The target is a Cyclin N-terminal domain-containing protein from Zoopagales.

Target sequence: MTLSKIRSLKSRLLNFGIAQDLELSTIALSYVYFEKLVLARMINKANRRLVAGVCLLLAVKVNERKERRVPQVTAKQLREREFSIYATLGFNLYISPREFMPHLERIFAQLGRSFAKQCYMSLSDRPIYAHLGYRPP

Starting nanobody, numbered sequentially along the chain: EVQLVESGGGVVQPGGSLRLSCVASRISVSTSLMAWYRQTPGNQRDWLATILPSGTTYYADSVKGRFTVSRDNAKNTVYLQMNSLRPEDTALYYCRDKLEGYWGQGTLVTVSS

Predicted starting complex, target first:
């Protein structure tokens, strides 16, 4: 899996997530899950788009509010692979802020904005990070 | 510090048109993800449209072909042009800066005969 292919898939996830009105932090989580699967040698030319979609599905489930449904992310193909990918991630979808925040910063830079303190505050509004009770530095 | 101020709401008959404005301060609309939402009492806010720094636009299915998001970078303003309005479009309309998470105060649109 080349760096240019990884960047291309990340851009597709970003555009799709924006078109579905997902929080940028949800997209950042999907990037972390995807990179862990690359390191675990789970990604090849045949499956990379499907795996990226499953990573986004898992990120939506942990980081978006319950009432949000995204039909394209719930396709049968994604659901069939969801459990095996969840298992490869060690049944743990939590990503520490230290590991997560560089991805969010890169998304902001890609969109033409410098990182802002406000994204820490919106992070604590996310279900997966609600326990942090963010206080600005 | 960041402020988003919506305007242009009002009462209009079915089939009519309105243009909403969202004037931003302390952020640049040209470099942010600006979006429009609407809300009726007792319901969550519904996403309507997003405009990217590139000018690329995205729309919810419920408003495609009737609503158009645009912006004027010189005035630091985002617009929502609403055509062929229906009674179900009656709501409080909000703009949002999705990068910083700020919301405007909302502007009320009422579509009734």
């Amino acid at each position: 899996m080349t760096l240019s292919k990884i960047r291309s898939l990340k851009s597709r996830l970003l555009n799709f997530g924006i078109a579905q009105d997902l929080e940028l932090s949800t997209i950042a989580l999907s990037y972390v899950y995807f990179e862990k699967l690359v390191l675990a040698r789970m990604i090849n030319k045949a499956n990379r788009r499907l795996v990226a979609g499953v990573c986004l599905l898992l990120a939506v489930k942990v980081n978006e509010r319950k009432e949000r449904r995204v039909p394209q992310v719930t396709a049968k193909q994604l659901r069939e692979r969801e459990f095996s990918i969840y298992a490869t991630l060690g049944f743990n979808l939590y990503i520490s802020p230290r590991e997560f925040m560089p991805h969010l910063e890169r998304i902001f830079a890609q969109l033409g904005r410098s990182f802002a303190k406000q994204c820490y505050m919106s992070l604590s509004d996310r279900p997966i990070y609600a326990h942090l009770g963010y206080r600005p530095p | 510090e960041v402020q988003l101020v919506e305007s242009g709401g009002g009462v209009v008959q079915p089939g009519g048109s309105l243009r909403l404005s969202c004037v931003a301060s302390r952020i640049s609309v040209s470099t942010s993800l600006m979006a429009w939402y609407r809300q009726t009492p007792g319901n969550q806010r519904d996403w309507l449209a997003t405009i990217l720094p590139s000018g690329t636009t995205y729309y919810a299915d419920s408003v495609k072909g009737r609503f158009t998001v645009s912006r004027d970078n010189a005035k630091n303003t985002v617009y929502l042009q609403m055509n062929s309005l229906r009674p179900e479009d009656t709501a409080l309309y909000y703009c949002r800066d999705k990068l910083e998470g700020y919301w405007g105060q909302g502007t009320l649109v009422t579509v009734s005969s």

All structures and binding outcomes described here are computed, and none comes from an experiment.

## Mutant 1: Lys98 and Gly101

If p.Lys98Asn/p.Gly101Ala is made, the binder is predicted to bind the target less well. In the starting design, the first reference, Lys98 of CDR3 forms a salt bridge with target Asp21, while Gly101 has no stable contact. The mutant cannot be placed reliably on the target. Loss of the positive charge is a plausible cause, although neither swap is tested alone.

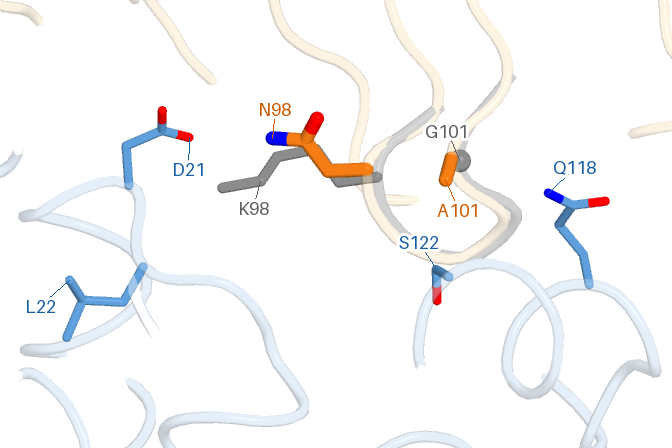
The p.Lys98Asn/p.Gly101Ala mutant laid onto the reference pose near target Asp21, Leu22, Gln118 and Ser122, with old side chains gray, new ones orange and target residues blue. In every panel, a dashed line is a polar contact in that particular model; the text follows the consensus of the predictions, so the two can differ.

## Mutant 2: Leu99

With p.Leu99Phe, the modelled binder appears to bind far more tightly. Leu99 in CDR3 rests against target Phe108 and Arg113; phenylalanine keeps both contacts and also reaches Leu24 and Leu111, suggesting that the ring fills a largely hydrophobic pocket more completely. Binder Lys98 gains a hydrogen bond to the backbone of target Leu22, while binder Leu33 loses its packing against Leu111. This mutant becomes the reference.

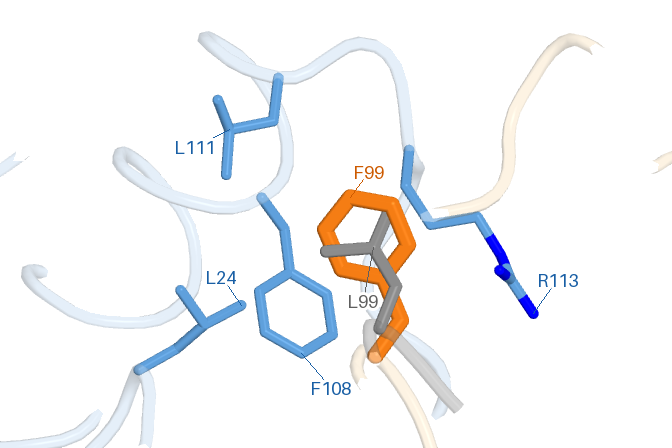
The p.Leu99Phe swap among target Leu24, Phe108, Leu111 and Arg113.

## Mutant 3: Tyr58

The predicted effect of p.Tyr58Gln is a probable impairment. Both side chains at this CDR2 position lie against target Ile18 and Ala19, so the contacts alone do not explain the result. A broad ring may cover these nonpolar residues better than a flexible, polar amide. Tyr58 is retained.

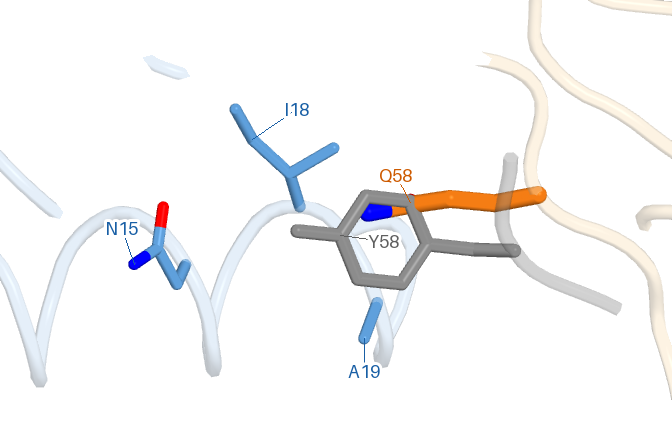
The p.Tyr58Gln swap beside target Asn15, Ile18 and Ala19.

## Mutant 4: Ser32 and Phe99

If p.Ser32Trp/p.Phe99Leu is made, binding is expected to be much worse. Tryptophan in CDR1 only grazes target Arg113, as serine does. Leucine at 99 gives up target Leu24 and Leu111, reversing the gain of mutant 2, which could account for the decline. Binder Thr31 now meets Arg113, but the reference stands.

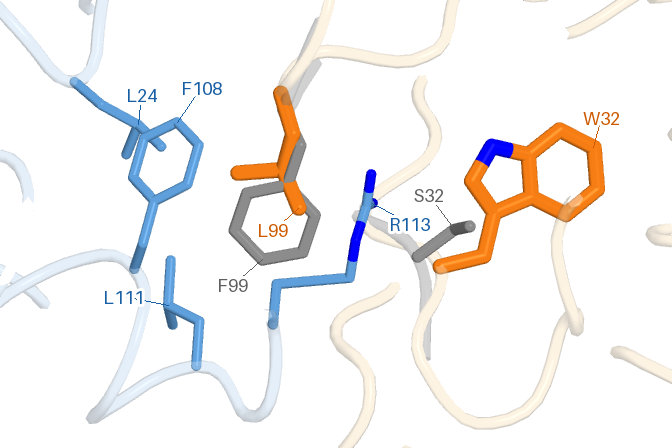
The p.Ser32Trp/p.Phe99Leu swaps with target Leu24, Phe108, Leu111 and Arg113.

## Mutant 5: Leu52 and Phe99

With p.Leu52Tyr/p.Phe99Val, the binder appears in the prediction to bind far less tightly. In the reference, Leu52 of CDR2 contacts target Ile18 and Phe99 occupies its pocket; the mutant has no dependable pose. Valine may be too small for the pocket, or tyrosine too bulky beside Ile18. Both swaps are discarded.

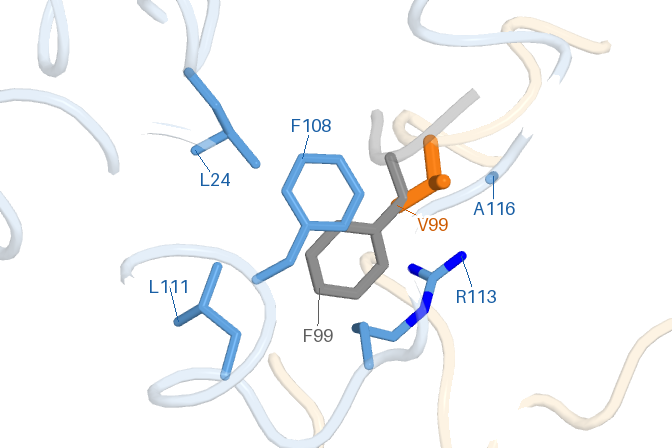
The p.Phe99Val swap near target Leu24, Phe108, Leu111, Arg113 and Ala116.

## Mutant 6: Glu100 and Tyr102

For p.Glu100Ile/p.Tyr102Leu, the computed outcome is a probable improvement. Glu100 in CDR3 forms a salt bridge with target Arg113, whereas isoleucine packs against the helical residues Gln118 and Cys119. Position 102 makes no lasting contact before or after. Nonpolar packing may be worth more here than the ion pair, though the swaps are not separated. Both enter the reference.

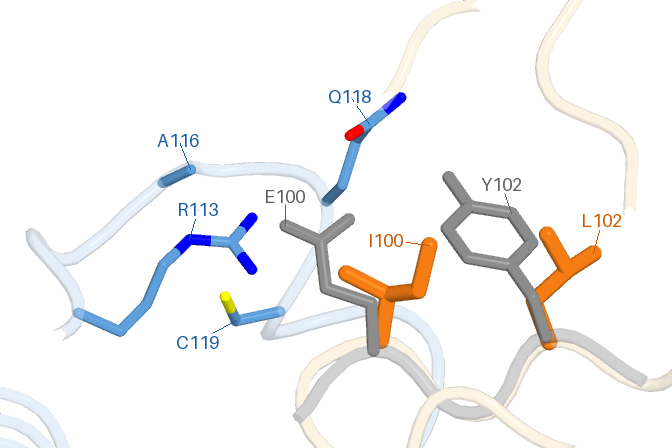
The p.Glu100Ile/p.Tyr102Leu swaps near target Arg113, Ala116, Gln118 and Cys119.

## Mutant 7: Leu33 and Leu52

If p.Leu33Val/p.Leu52Ile is made, the binder should bind less well, according to the prediction. Leu33 in CDR1 now packs against target Leu24, but the shorter valine only brushes Leu111. Isoleucine at 52 preserves the Ile18 contact. Binder Ser32 and Tyr58 gain hydrogen bonds to target Arg113 and Asn15, respectively, and binder Pro53 meets Leu111. These additions may not compensate for losing Leu24, and the reference is unchanged.

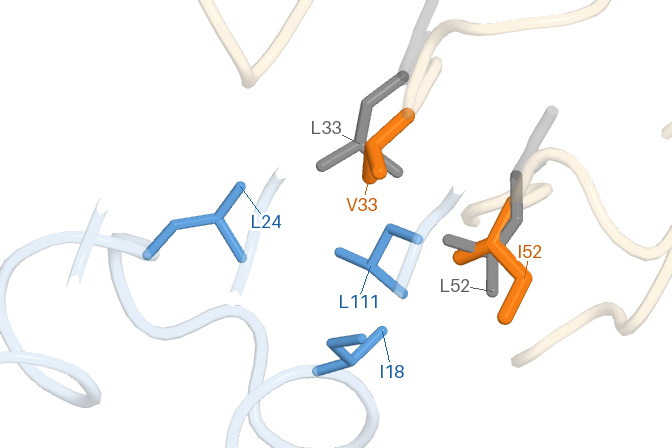
The p.Leu33Val/p.Leu52Ile swaps beside target Ile18, Leu24 and Leu111.

## Mutant 8: Ile27 and Gly101

With p.Ile27Val/p.Gly101Ser, predicted binding appears about as tight as before. Ile27 in CDR1 makes a marginal contact with target Gln118, which valine loses, while serine at 101 turns a faint contact with target Ser122 into packing. The two changes may be minor or may cancel. Neither is carried forward.

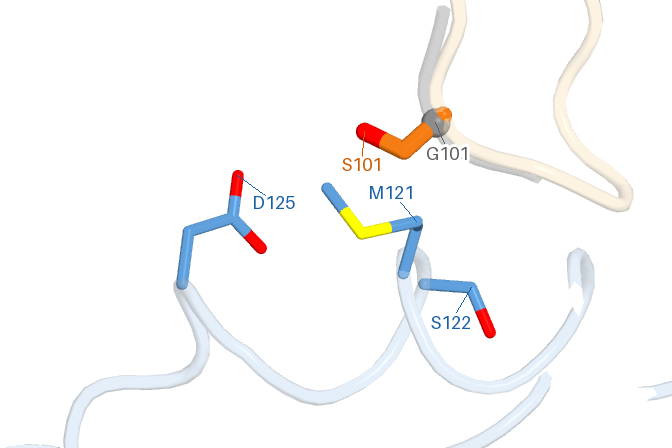
The p.Gly101Ser swap near target Met121, Ser122 and Asp125.

## Mutant 9: Arg96

The modelled effect of p.Arg96Ser is a probable impairment, and a large one. Arg96 in CDR3 forms a salt bridge with target Glu23; serine, short and neutral, finds no partner. The hydrogen bond from binder Lys98 to the target Leu22 backbone also disappears. Arginine thus seems both to pair with this acidic loop and to help position a nearby lysine, and it stays.

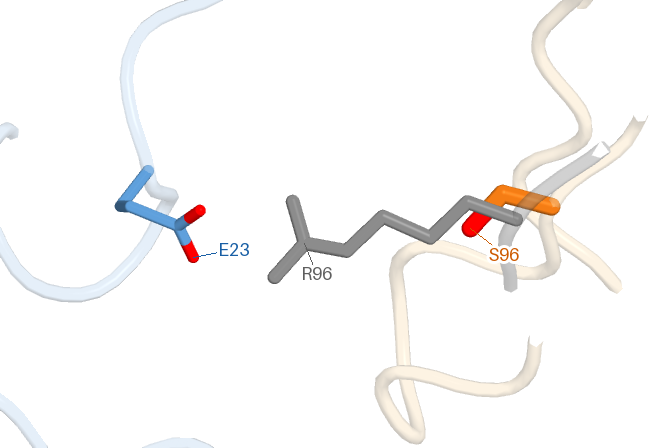
The p.Arg96Ser swap opposite target Glu23.

## Mutant 10: Lys98 and Gly101

If p.Lys98Glu/p.Gly101Ala is made, the binder is predicted to bind much worse. Reference Lys98 engages both target Asp21 and the Leu22 backbone, while Gly101 skims Ser122. The mutant yields no trustworthy pose and is rejected. Glutamate would face like charges at target Asp21 and Glu23, making repulsion likely, but Ala101 is shared with mutant 1 and could contribute to both results.

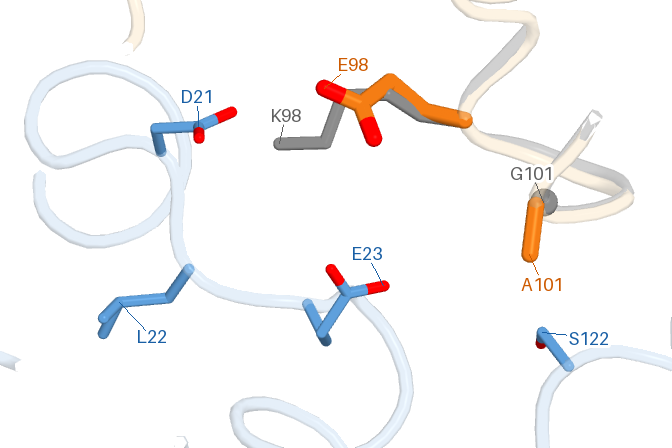
The p.Lys98Glu/p.Gly101Ala mutant laid onto the reference pose near target Asp21, Leu22, Glu23 and Ser122.

## Mutant 11: Ile27 and Gly101

With p.Ile27Pro/p.Gly101Thr, the binder appears in the model to bind less tightly. Proline loses the slight contact with target Gln118, threonine only grazes Ser122 and Asp125, and binder Ser32 gains a hydrogen bond to target Arg113. These small changes explain little; proline or the branched threonine might strain its loop. The reference is kept.

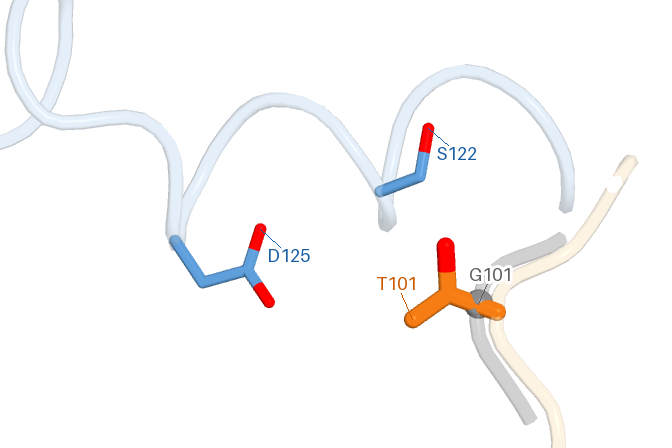
The p.Gly101Thr swap beside target Ser122 and Asp125.

## Mutant 12: Leu52 and Phe99

For p.Leu52Asp/p.Phe99Tyr, the prediction is a probable impairment of large size. Aspartate loses the contact with target Ile18, a poor partner for a charged group. Tyrosine touches the same four target residues as phenylalanine but brings a hydroxyl into mostly nonpolar surroundings. Binder Ser32 bonds to target Arg113 and binder Pro53 meets Leu111. Either swap could be responsible, and neither is kept.

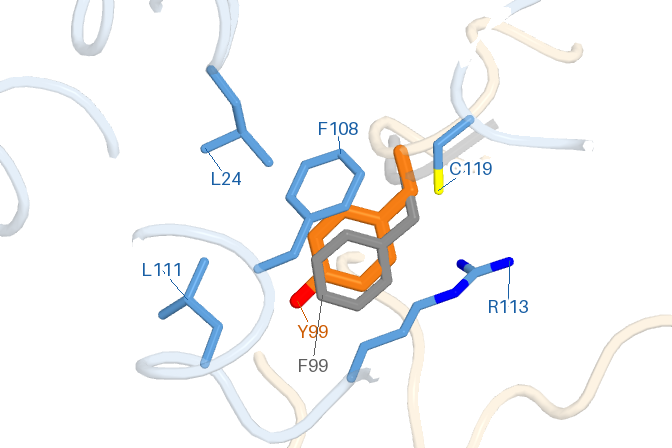
The p.Phe99Tyr swap among target Leu24, Phe108, Leu111, Arg113 and Cys119.

## Mutant 13: Leu33

If p.Leu33Gly is made, binding is expected to be far weaker. Removing the side chain abolishes packing against target Leu24, and binder Lys98 loses its hydrogen bond to the target Leu22 backbone. Together with the valine mutant, this suggests that position 33 needs enough length to reach the hydrophobic surface. Glycine is not adopted.

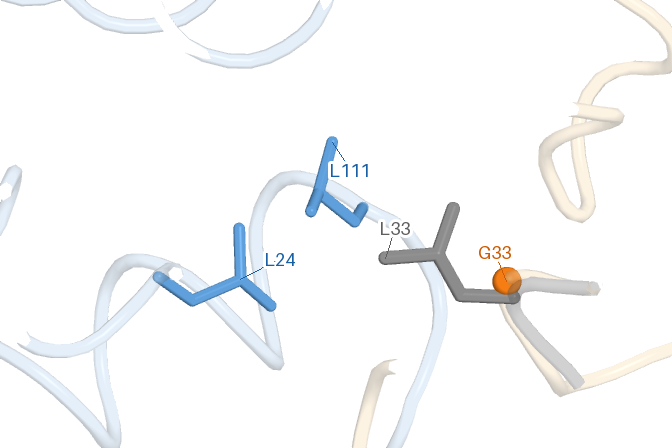
The p.Leu33Gly swap near target Leu24 and Leu111.

## Mutant 14: Leu33 and Phe99

With p.Leu33Val/p.Phe99Arg, computed binding appears much less tight. Valine again trades target Leu24 for a glancing contact with Leu111, and arginine retains only Phe108 of the four pocket residues. A positive charge probably suits neither the leucines nor target Arg113, although the individual costs are unresolved. The reference remains.

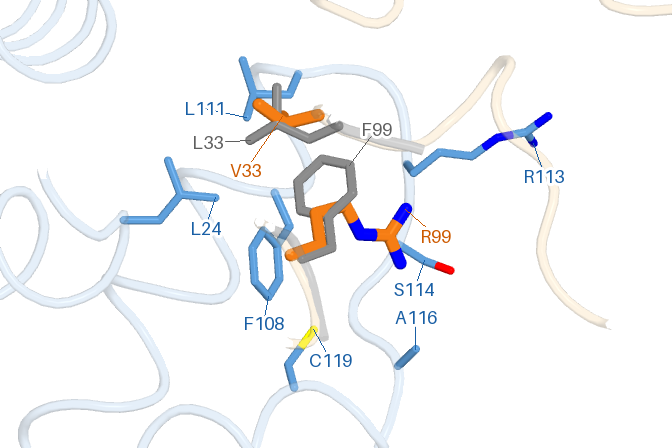
The p.Leu33Val/p.Phe99Arg swaps with target Leu24, Phe108, Leu111 and Arg113 among the residues drawn.

## Mutant 15: Phe99

The predicted result of p.Phe99Ile is a probable, substantial impairment. Like leucine, isoleucine contacts target Phe108 and Arg113 but misses Leu24 and Leu111. Binder Ser32 gains a hydrogen bond to Arg113 and binder Leu33 reaches target Ile18, without making up the loss. Hydrophobicity alone therefore seems insufficient, and phenylalanine is retained.

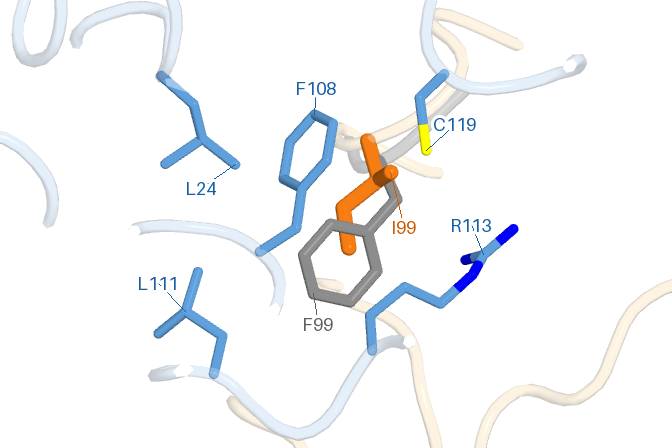
The p.Phe99Ile swap among target Leu24, Phe108, Leu111, Arg113 and Cys119.

## Mutant 16: Phe99

If p.Phe99Tyr is made alone, the binder is predicted to bind far worse. Tyrosine keeps all four pocket contacts and adds a hydrogen bond to the backbone of target Leu111, while binder Ser32 bonds to Arg113. The contacts do not explain the decline; burying the hydroxyl may cost more than its bond returns. This swap could by itself account for mutant 12, and it is rejected.

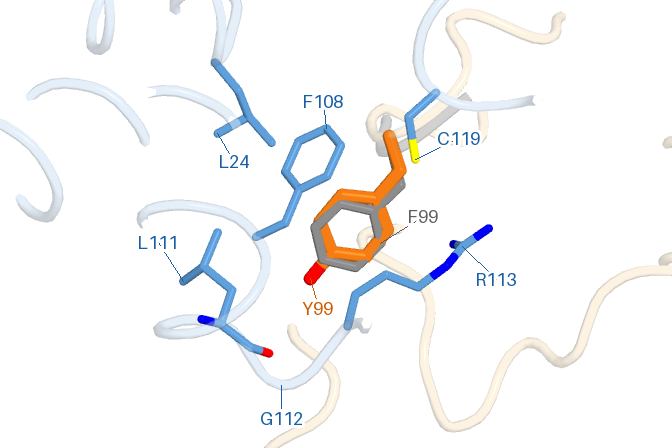
The p.Phe99Tyr swap near target Leu24, Phe108, Leu111, Gly112, Arg113 and Cys119.

## Mutant 17: Leu33 and Gly101

With p.Leu33Met/p.Gly101Asn, the modelled binder appears to bind more tightly. The longer, flexible methionine keeps target Leu24 and adds Ile18, while asparagine replaces glycine's faint contact with Ser122 by a hydrogen bond to target Ser124. Binder Pro53 also meets target Leu111, and binder Tyr58 bonds to Asn15. Either swap may contribute, and both enter the reference.

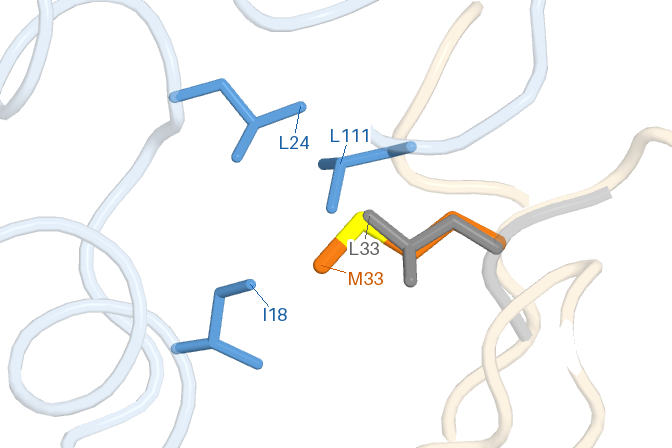
The p.Leu33Met swap beside target Ile18, Leu24 and Leu111.

## The resulting design

Mutant 17 is the best design overall, carrying p.Leu33Met/p.Leu99Phe/p.Glu100Ile/p.Gly101Asn/p.Tyr102Leu. It is predicted to bind far better than the starting nanobody, and its interface is modelled with confidence.

Final sequence: EVQLVESGGGVVQPGGSLRLSCVASRISVSTSMMAWYRQTPGNQRDWLATILPSGTTYYADSVKGRFTVSRDNAKNTVYLQMNSLRPEDTALYYCRDKFINLWGQGTLVTVSS

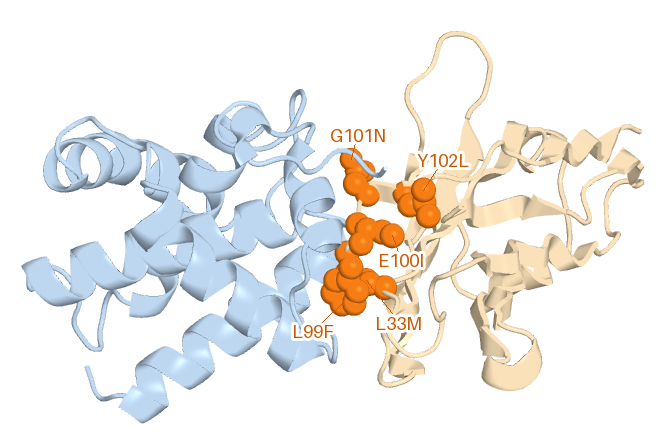
The final complex, with the target pale blue, the binder pale orange and side chains that differ from the start as orange spheres.

## What the target asks of a binder

The predictions favor phenylalanine at binder position 99, within the pocket formed by target Leu24, Phe108, Leu111 and Arg113. Around it they favor nonpolar coverage: a long side chain at 33 for target Ile18 and Leu24, leucine at 52 for Ile18, and tyrosine at 58 for Ile18 and Ala19. The target's acidic loop is best matched by binder Arg96 opposite Glu23 and Lys98 opposite Asp21. Framework Tyr37 and Trp47 also contact target Asp21 but are never varied.

Isoleucine at 100, against target Gln118 and Cys119, and asparagine at 101, bonded to Ser124, accompany predicted gains, though only in paired swaps. The predictions argue against aliphatic, charged or hydroxyl-bearing replacements for Phe99, shortening position 33, glutamine at 58, and removing either positive charge. They also caution against trusting an added hydrogen bond, since several mutants gain one and are still predicted to bind less well.